# Shaping a minibinder against a Phycisphaerae tyrosine phosphatase

The target is a protein-tyrosine-phosphatase from Phycisphaerae, possibly one domain of a longer protein. The site consists mostly of loops, bordered by short stretches of helix.

Target sequence: MTAPSARSILFVCMGNICRSPMAEAMFKHQAVLRGVEGEFTVDSAGTGGWHAGSPPDERMQQTARKHGVDMDCRARQVRSSDFREFDLIICMDRENHANLLRAGAPPDRTRLMLDYHPDDRHQEVPDPYYGEHDGFQLVFELLQVGCEGLLDDLLSSDS

Starting binder, with 76 residues and two helices joined by a loop: SLSREEEEEEEDVNMYAVQLSILRIRLRYLRRLLREGRRSGRFNFRAIIQIIIDIIKVIRFIREIARRIRRYRRRR

Computed backbone of the complex, before any changes:
């Protein structure tokens, strides 16, 4: 028996082609595995708009597919209506967080993805886009654990 | 007071102004990343080309957002 919990979740990064679409796909995948997929509305968006309309980055898709996770969204920019329509806004790093607050995101419902990761040595999901350190597998692993923590929190929140 | 459509348009223009600020910061970051990456040899050739492409995309998007703001102001 849980208190009313967040039912709509928006994942946000800068470009909405790597980190936030992976988080969206991961959360949906984990919700299916737990039999709760119908309880949530999940989307992702970017603080920048220059990738709007693009599919997820092919390298991120390849990494997800190796683990049986499909990414089938298209990039879009955050809108002010998102801040009214989503119960939780989950961003990937502190730059995303600061930009969202500047755009009018509600501070009490805008959180870092890795606040839900049990290992506090991991505070931000790094941007893998430019090939630095081959980070697509790292992003996948961080989001896998972070989304599990988020789901645990949402499903067990009685406070 | 403003109608619902006028309130939504005003919110969109305010969002465009914030987006423009974000884009300018991103452009500065990408230019720095390009300079430091080329100097250090940290990025391979394809990564350098992709950074250049993304700089061009960001500049084009800045121009598009600025154009949308000007159109809104002309209608008023």
């Amino acid at each position: 028996m849980t208190a009313p919990s967040a039912r709509s979740i928006l994942f946000v990064c800068m470009g909405n082609i790597c980190r936030s679409p992976m988080a969206e796909a991961m959360f949906k995948h984990q919700a299916v595995l737990r039999g709760v997929e119908g309880e949530f509305t999940v989307d992702s968006a970017g603080t920048g708009g220059w990738h709007a309309g693009s599919p997820p980055d092919e390298r991120m898709q390849q990494t997800a597919r190796k683990h049986g996770v499909d990414m089938d969204c298209r990039a879009r920019q955050v809108r002010s209506s998102d801040f009214r329509e989503f119960d939780l806004i989950i961003c990937m790093d502190r730059e995303n967080h600061a930009n969202l607050l500047r755009a009018g995101a509600p501070p009490d419902r805008t959180r870092l993805m890795l606040d839900y990761h049990p290992d506090d040595r991991h505070q931000e999901v790094p941007d893998p886009y430019y090939g630095e350190h081959d980070g697509f597998q790292l992003v996948f692993e961080l989001l896998q654990v972070g989304c599990e923590g988020l789901l645990d929190d949402l499903l067990s929140s009685d406070s | 007071s403003l109608s619902r459509e006028e309130e939504e348009e005003e919110e969109d223009v305010n969002m465009y102004a914030v987006q423009l600020s974000i884009l300018r910061i991103r452009l500065r970051y990408l230019r720095r990343l390009l300079r430091e990456g080329r100097r250090s040899g940290r990025f391979n050739f394809r990564a350098i080309i992709q950074i250049i492409i993304d700089i061009i995309k960001v500049i084009r998007f800045i121009r598009e957002i600025a154009r949308r703001i000007r159109r809104y102001r002309r209608r008023r």

The target's loops present M14, W50, Q77, D127, Y129 and Y130, while its helices add S80, E95, N99, R102 and A103. All structures and binding outcomes here are computed, not measured. Each mutant is compared with the parent, meaning the best design so far, and replacement positions always refer to the binder.

## Helix 1, facing the target's M14 and Y130

The first mutant, L to N at position 33, seemingly has lower predicted affinity than the parent. The leucine lies against the target's Y130, whereas with asparagine the binder finds no reliable placement. A small polar amide is plausibly a poorer partner for that ring, and the leucine stays.

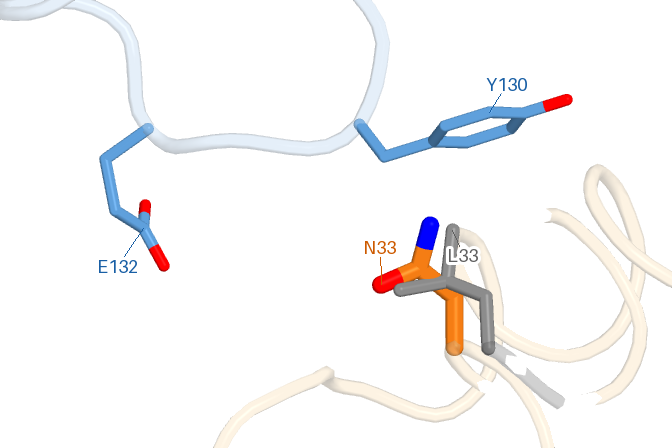
L to N at position 33 near the target's Y130 and E132, with the old side chain gray, the new one orange and target residues blue. Dashes in these pictures mark polar contacts in a single prediction; the text goes by what most predictions agree on, which may be fewer bonds.

L to T at position 30: predicted binding improves, and this becomes the parent. The leucine also rests on the target's Y130, but the threonine makes no lasting contact. The binder shifts, its E11 trading a salt bridge with the target's R84 for a backbone hydrogen bond at the target's S80, and its N14 reaching the target's A103. The smaller side chain may allow a better overall fit.

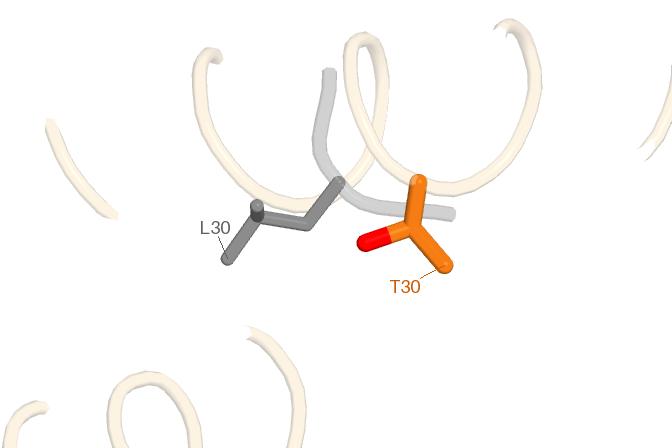
L to T at position 30, with the old binder superimposed on the new pose.

Note that R to E at position 26 is expected to weaken the complex greatly. The arginine touches the target's M14 and Y130 and forms a salt bridge with its D127, while the glutamate mutant has no convincing pose. Losing that bridge may contribute, at least in this parent, which stays as it is.

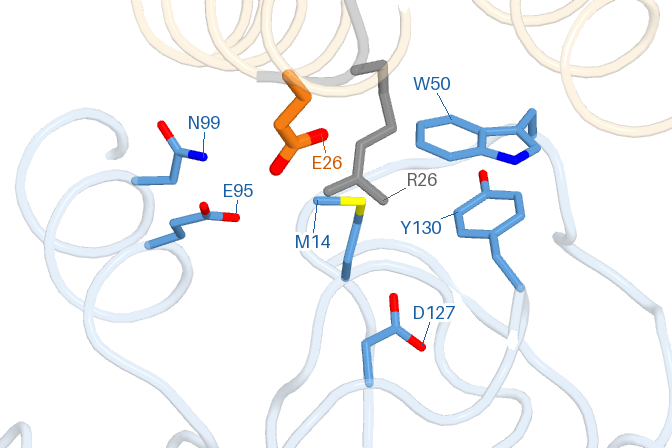
R to E at position 26, overlaid on the parent's pose near the target's M14, W50, D127 and Y130.

Q to L at position 19 with R to E at position 26, when placed in the parent, favorably shifts predicted binding, and both carry forward. The binder's E26 now lies against the target's Y130 and hydrogen bonds to it. Position 19 gives up a hydrogen bond to the backbone of the target's T47 and gains no stable contact. Since E26 alone fares badly, L19 evidently changes its effect, though the contacts do not show how.

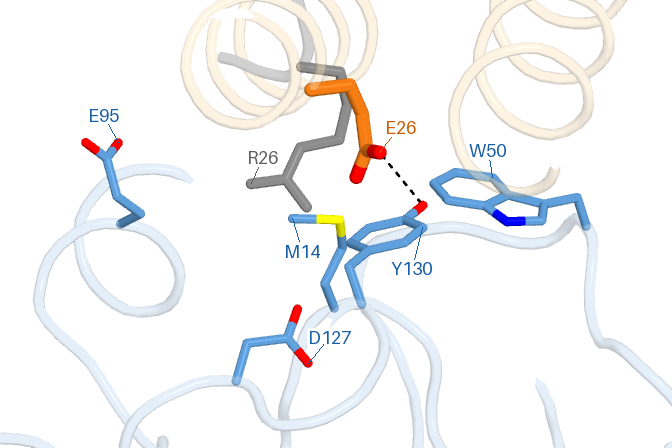
R to E at position 26, with the target's M14, W50, E95, D127 and Y130.

With I to V at position 22 and R to Y at position 28, predicted affinity appears lower. The shorter valine keeps the target's M14 and W50 but no longer reaches its T47. The tyrosine cannot reproduce the arginine's salt bridge with the target's E95. Either loss could be responsible, and neither replacement is kept.

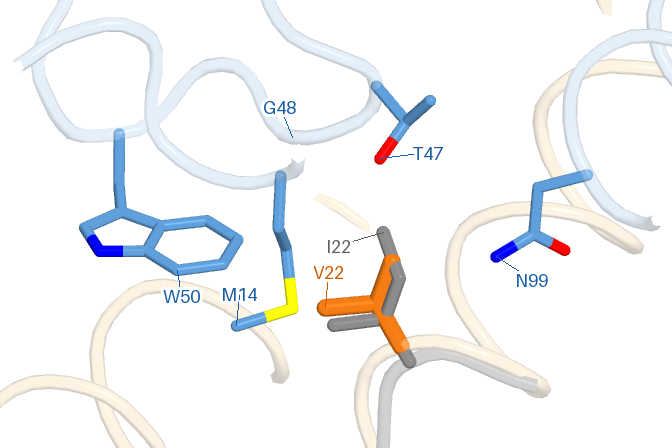
I to V at position 22, with the target's M14, T47, G48, W50 and N99.

## Helix 2, the target's W50 and nearby positions

F to Q at position 61: computed binding improves, giving a new parent. Both side chains sit against the target's G49 and W50, so the contacts alone do not explain the gain. A flexible, polar amide may suit this loop edge better than a rigid ring.

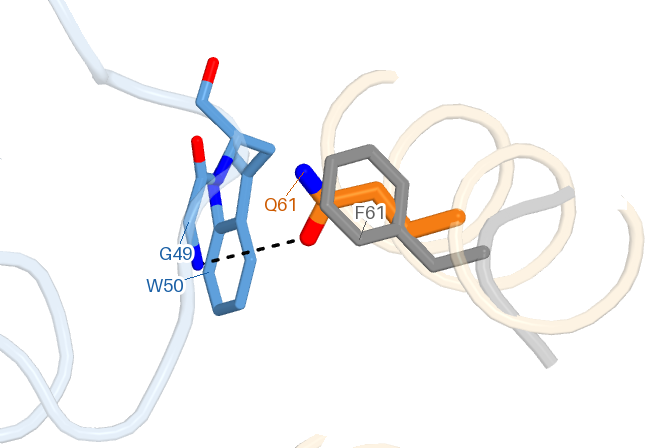
F to Q at position 61, beside the target's G49 and W50.

L to Y at position 23 with F to R at position 43 is expected to weaken the complex severely, so the parent stays. Neither original residue, in helix 1 and the loop respectively, touches the target consistently, yet the mutant cannot be placed with confidence. These hydrophobic side chains might support the binder's own fold, but their effects cannot be separated here.

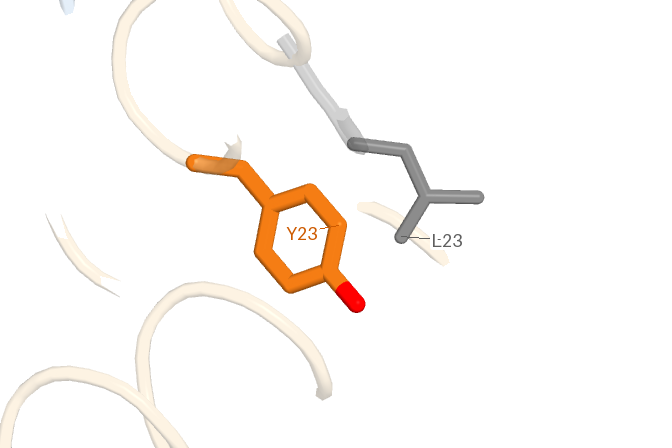
L to Y at position 23, with the mutant overlaid on the parent's pose.

Introducing A to F at position 47 and Q to W at position 61 shifts predicted binding very unfavorably, and both are dropped. The phenylalanine touches the target's Y130, as the alanine does. The tryptophan keeps the target's G49 and W50 and adds a hydrogen bond to its Q77. However, the binder moves, and its E26 loses hold of the target's Y130. Extra bulk at either position may force that movement, so a new local contact need not help overall.

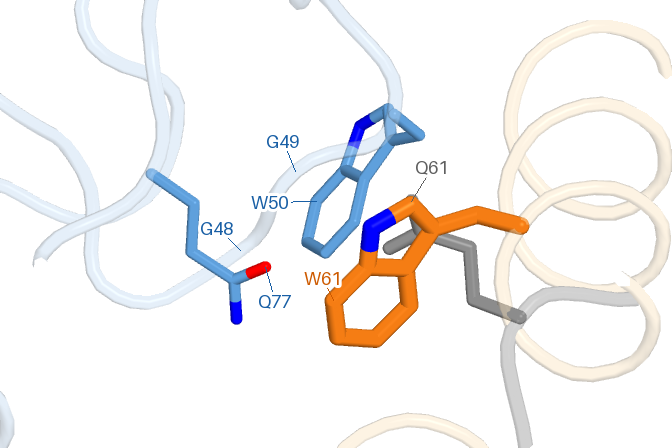
Q to W at position 61, with the target's G48, G49, W50 and Q77.

The mutant with D to F at position 54 seems to have far lower predicted affinity and is set aside. The aspartate rests on the target's W50 and hydrogen bonds to its Y130. Phenylalanine keeps only the W50 contact, and the pose shifts. A carboxylate can accept a hydrogen bond from a tyrosine hydroxyl, which probably helps hold the helix in place.

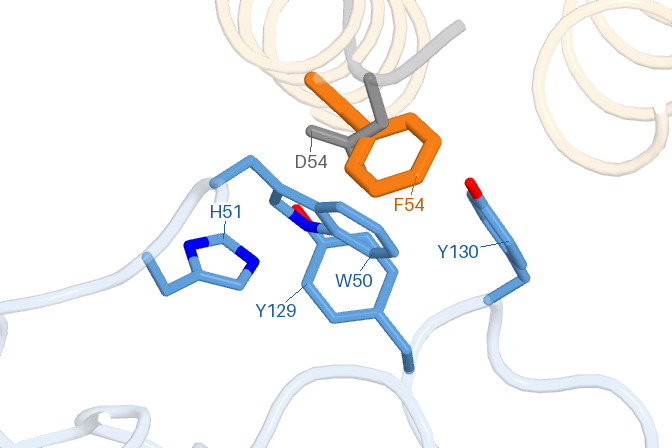
D to F at position 54, among the target's W50, H51, Y129 and Y130.

R to S at position 46 with I to V at position 51: predicted binding holds about steady, and the parent is retained. Position 46 has no persistent target contact either way, and valine meets the target's Y130 as isoleucine does. Little changes at the interface.

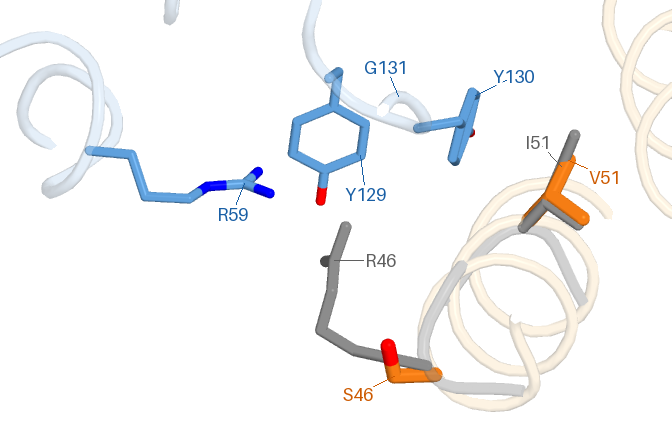
I to V at position 51 and R to S at position 46, with the target's R59, Y129, Y130 and G131.

## Around the target's Q77, S80 and tyrosine loop

M to L at position 15 is expected to leave the complex essentially unchanged, and it is not adopted. Both residues lie against the target's Q77, suggesting that either medium-sized hydrophobic side chain serves. The binder's R24 is no longer close to the target's like-charged R102, without evident benefit.

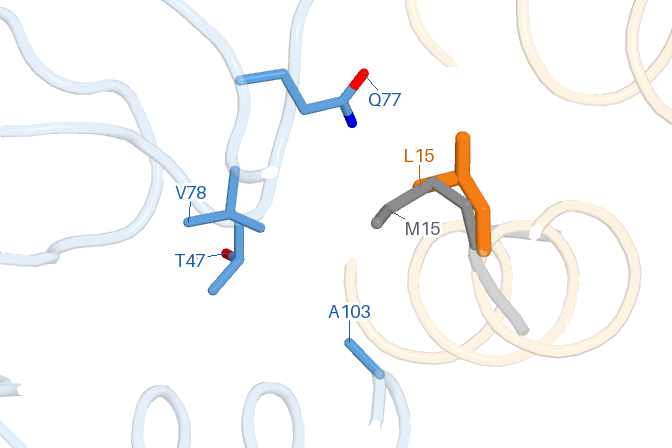
M to L at position 15, with the target's T47, Q77, V78 and A103.

D to M at position 54, placed in the parent, shifts predicted binding sharply for the worse, so the aspartate stays. Methionine touches the target's W50, Y129 and Y130 but lacks the hydrogen bond to Y130. Farther away, the binder's E11 loses part of its hold on the target's S80. Both hydrophobic replacements at 54 give up the same tyrosine bond, suggesting that packing cannot make up for it.

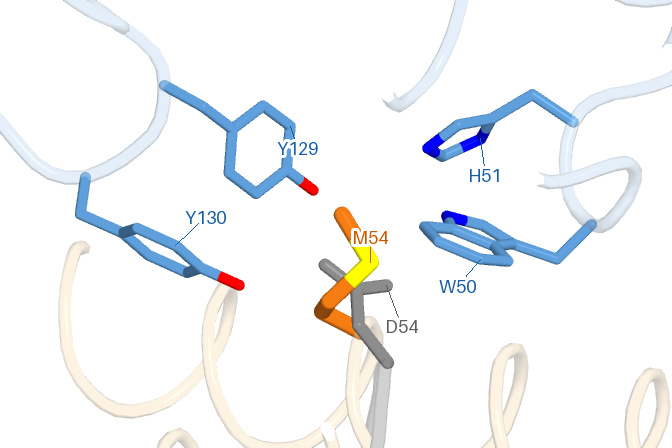
D to M at position 54, among the target's W50, H51, Y129 and Y130.

With V to L at position 13, predicted affinity appears about the same, and the parent stands. Neither side chain engages the target consistently. The binder's neighboring N14 loses its contact with the target's A103, apparently at little cost.

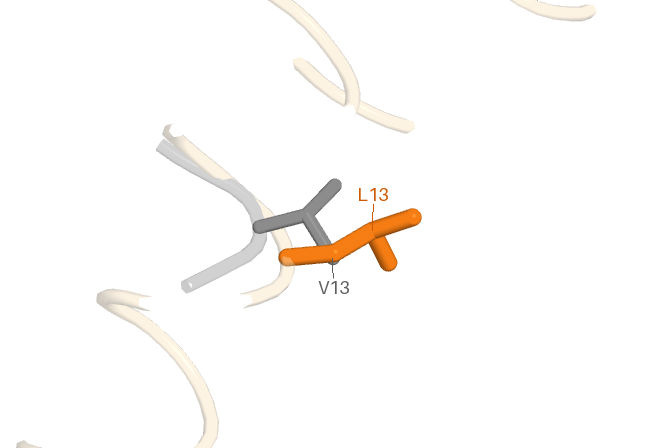
V to L at position 13 of the binder.

E to V at position 11 with Y to E at position 29: modelled binding deteriorates greatly, and neither is kept. The original glutamate hydrogen bonds to the side chain and backbone of the target's S80, which valine only grazes. At 29, the new glutamate loses the tyrosine's contact with the target's Y130. The binder shifts, and its V18 and S21 lose the target's N99. Either replacement, or both, could drive the change.

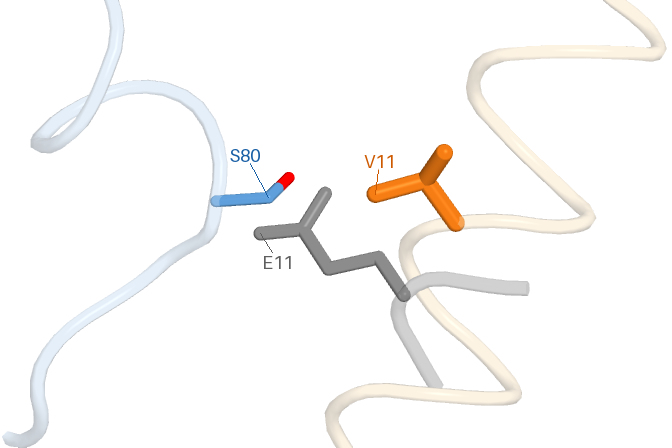
E to V at position 11 beside the target's S80, with the old binder superimposed on the new pose.

Y to L at position 29 with K to Q at position 57 is expected to leave the complex about as strong, so the parent remains. Leucine still meets the target's Y130, and glutamine still meets its W50. Position 29 thus seems to manage without a ring when a hydrophobic contact survives.

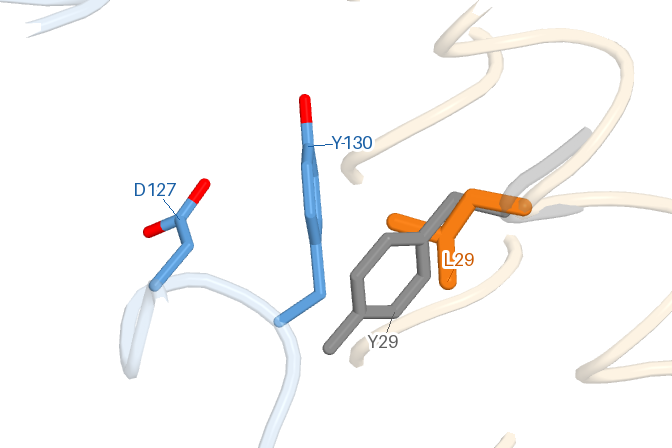
Y to L at position 29, near the target's D127 and Y130.

Putting E to S at position 11 into the parent leaves predicted binding roughly where it was, and it is not carried forward. Serine only brushes the target's S80, so the glutamate's hydrogen bonds look dispensable. This casts suspicion on E29 in the earlier pair, although valine at 11 could carry a cost that serine does not.

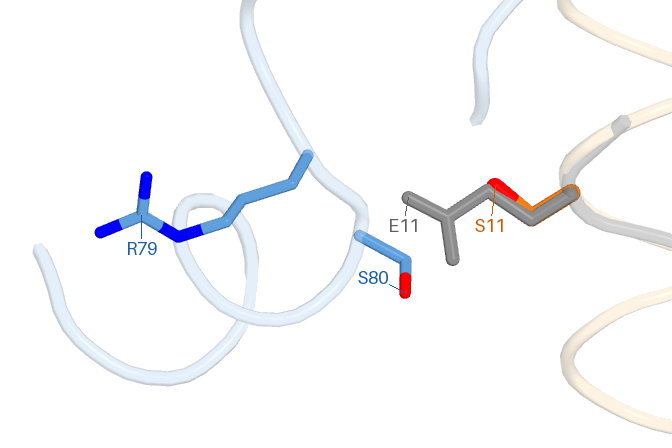
E to S at position 11, near the target's R79 and S80.

The mutant with R to I at position 42 seemingly matches the parent in predicted affinity and does not replace it. This loop arginine pairs with the target's E132 in the starting design, but has no steady partner in the current parent. Isoleucine has none either, so there is little to lose.

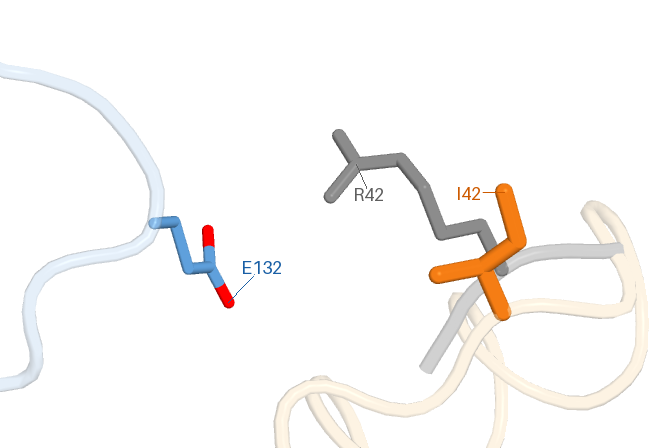
R to I at position 42, near the target's E132.

I to V at position 51, alone this time: predicted binding holds roughly steady, and the parent is unchanged. Valine preserves the contact with the target's Y130, so isoleucine's extra carbon appears unnecessary.

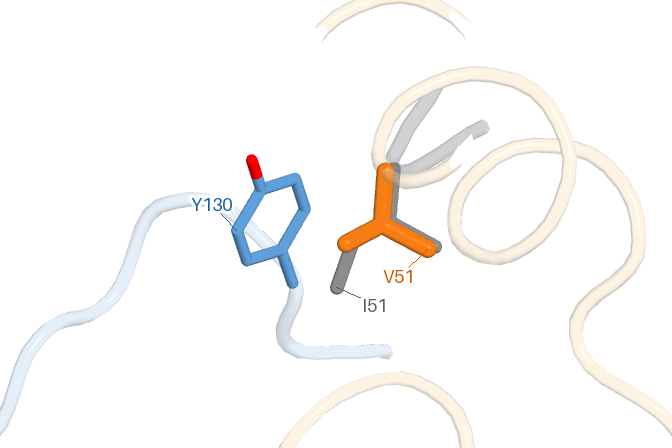
I to V at position 51, beside the target's Y130.

## The whole interface

The best design carries Q to L at position 19, R to E at position 26, L to T at position 30 and F to Q at position 61. Its interface is modelled with confidence, and it is predicted to bind far better than the starting design.

Final sequence: SLSREEEEEEEDVNMYAVLLSILRIELRYTRRLLREGRRSGRFNFRAIIQIIIDIIKVIRQIREIARRIRRYRRRR

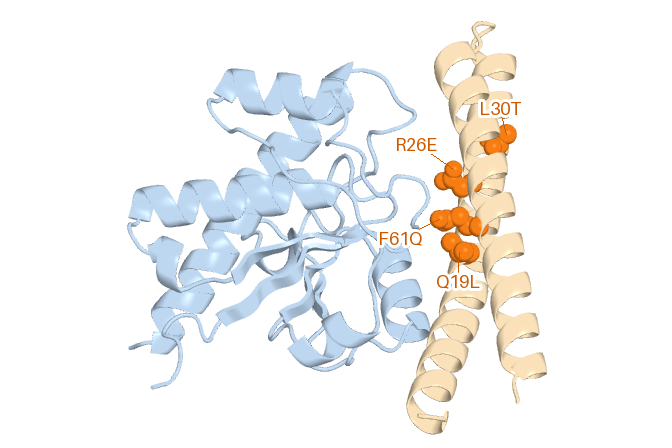
The final complex, with the target pale blue, the binder pale orange and side chains that differ from the start as orange spheres.

The predictions favor a binder that gathers around the target's Y130 and W50. The clearest preference is for aspartate at binder position 54, hydrogen bonding to that tyrosine. Glutamate at 26 supplies another such bond, but is favored only alongside leucine at 19. Hydrophobic side chains at binder positions 29 and 51 cover the ring, with some freedom in shape. Threonine at 30 and glutamine at 61 are preferred to the larger hydrophobic residues they replace.

Along helix 1, the predictions support keeping the binder's I22 against the target's M14, T47 and W50, and its R28 paired with the target's E95, though these are only tested together. Binder positions 11, 13, 15 and 42 tolerate some change. Avoid hydrophobic replacements at 54 and asparagine at 33, along with the combinations of large aromatics at 47 and 61, V11 with E29, and Y23 with R43.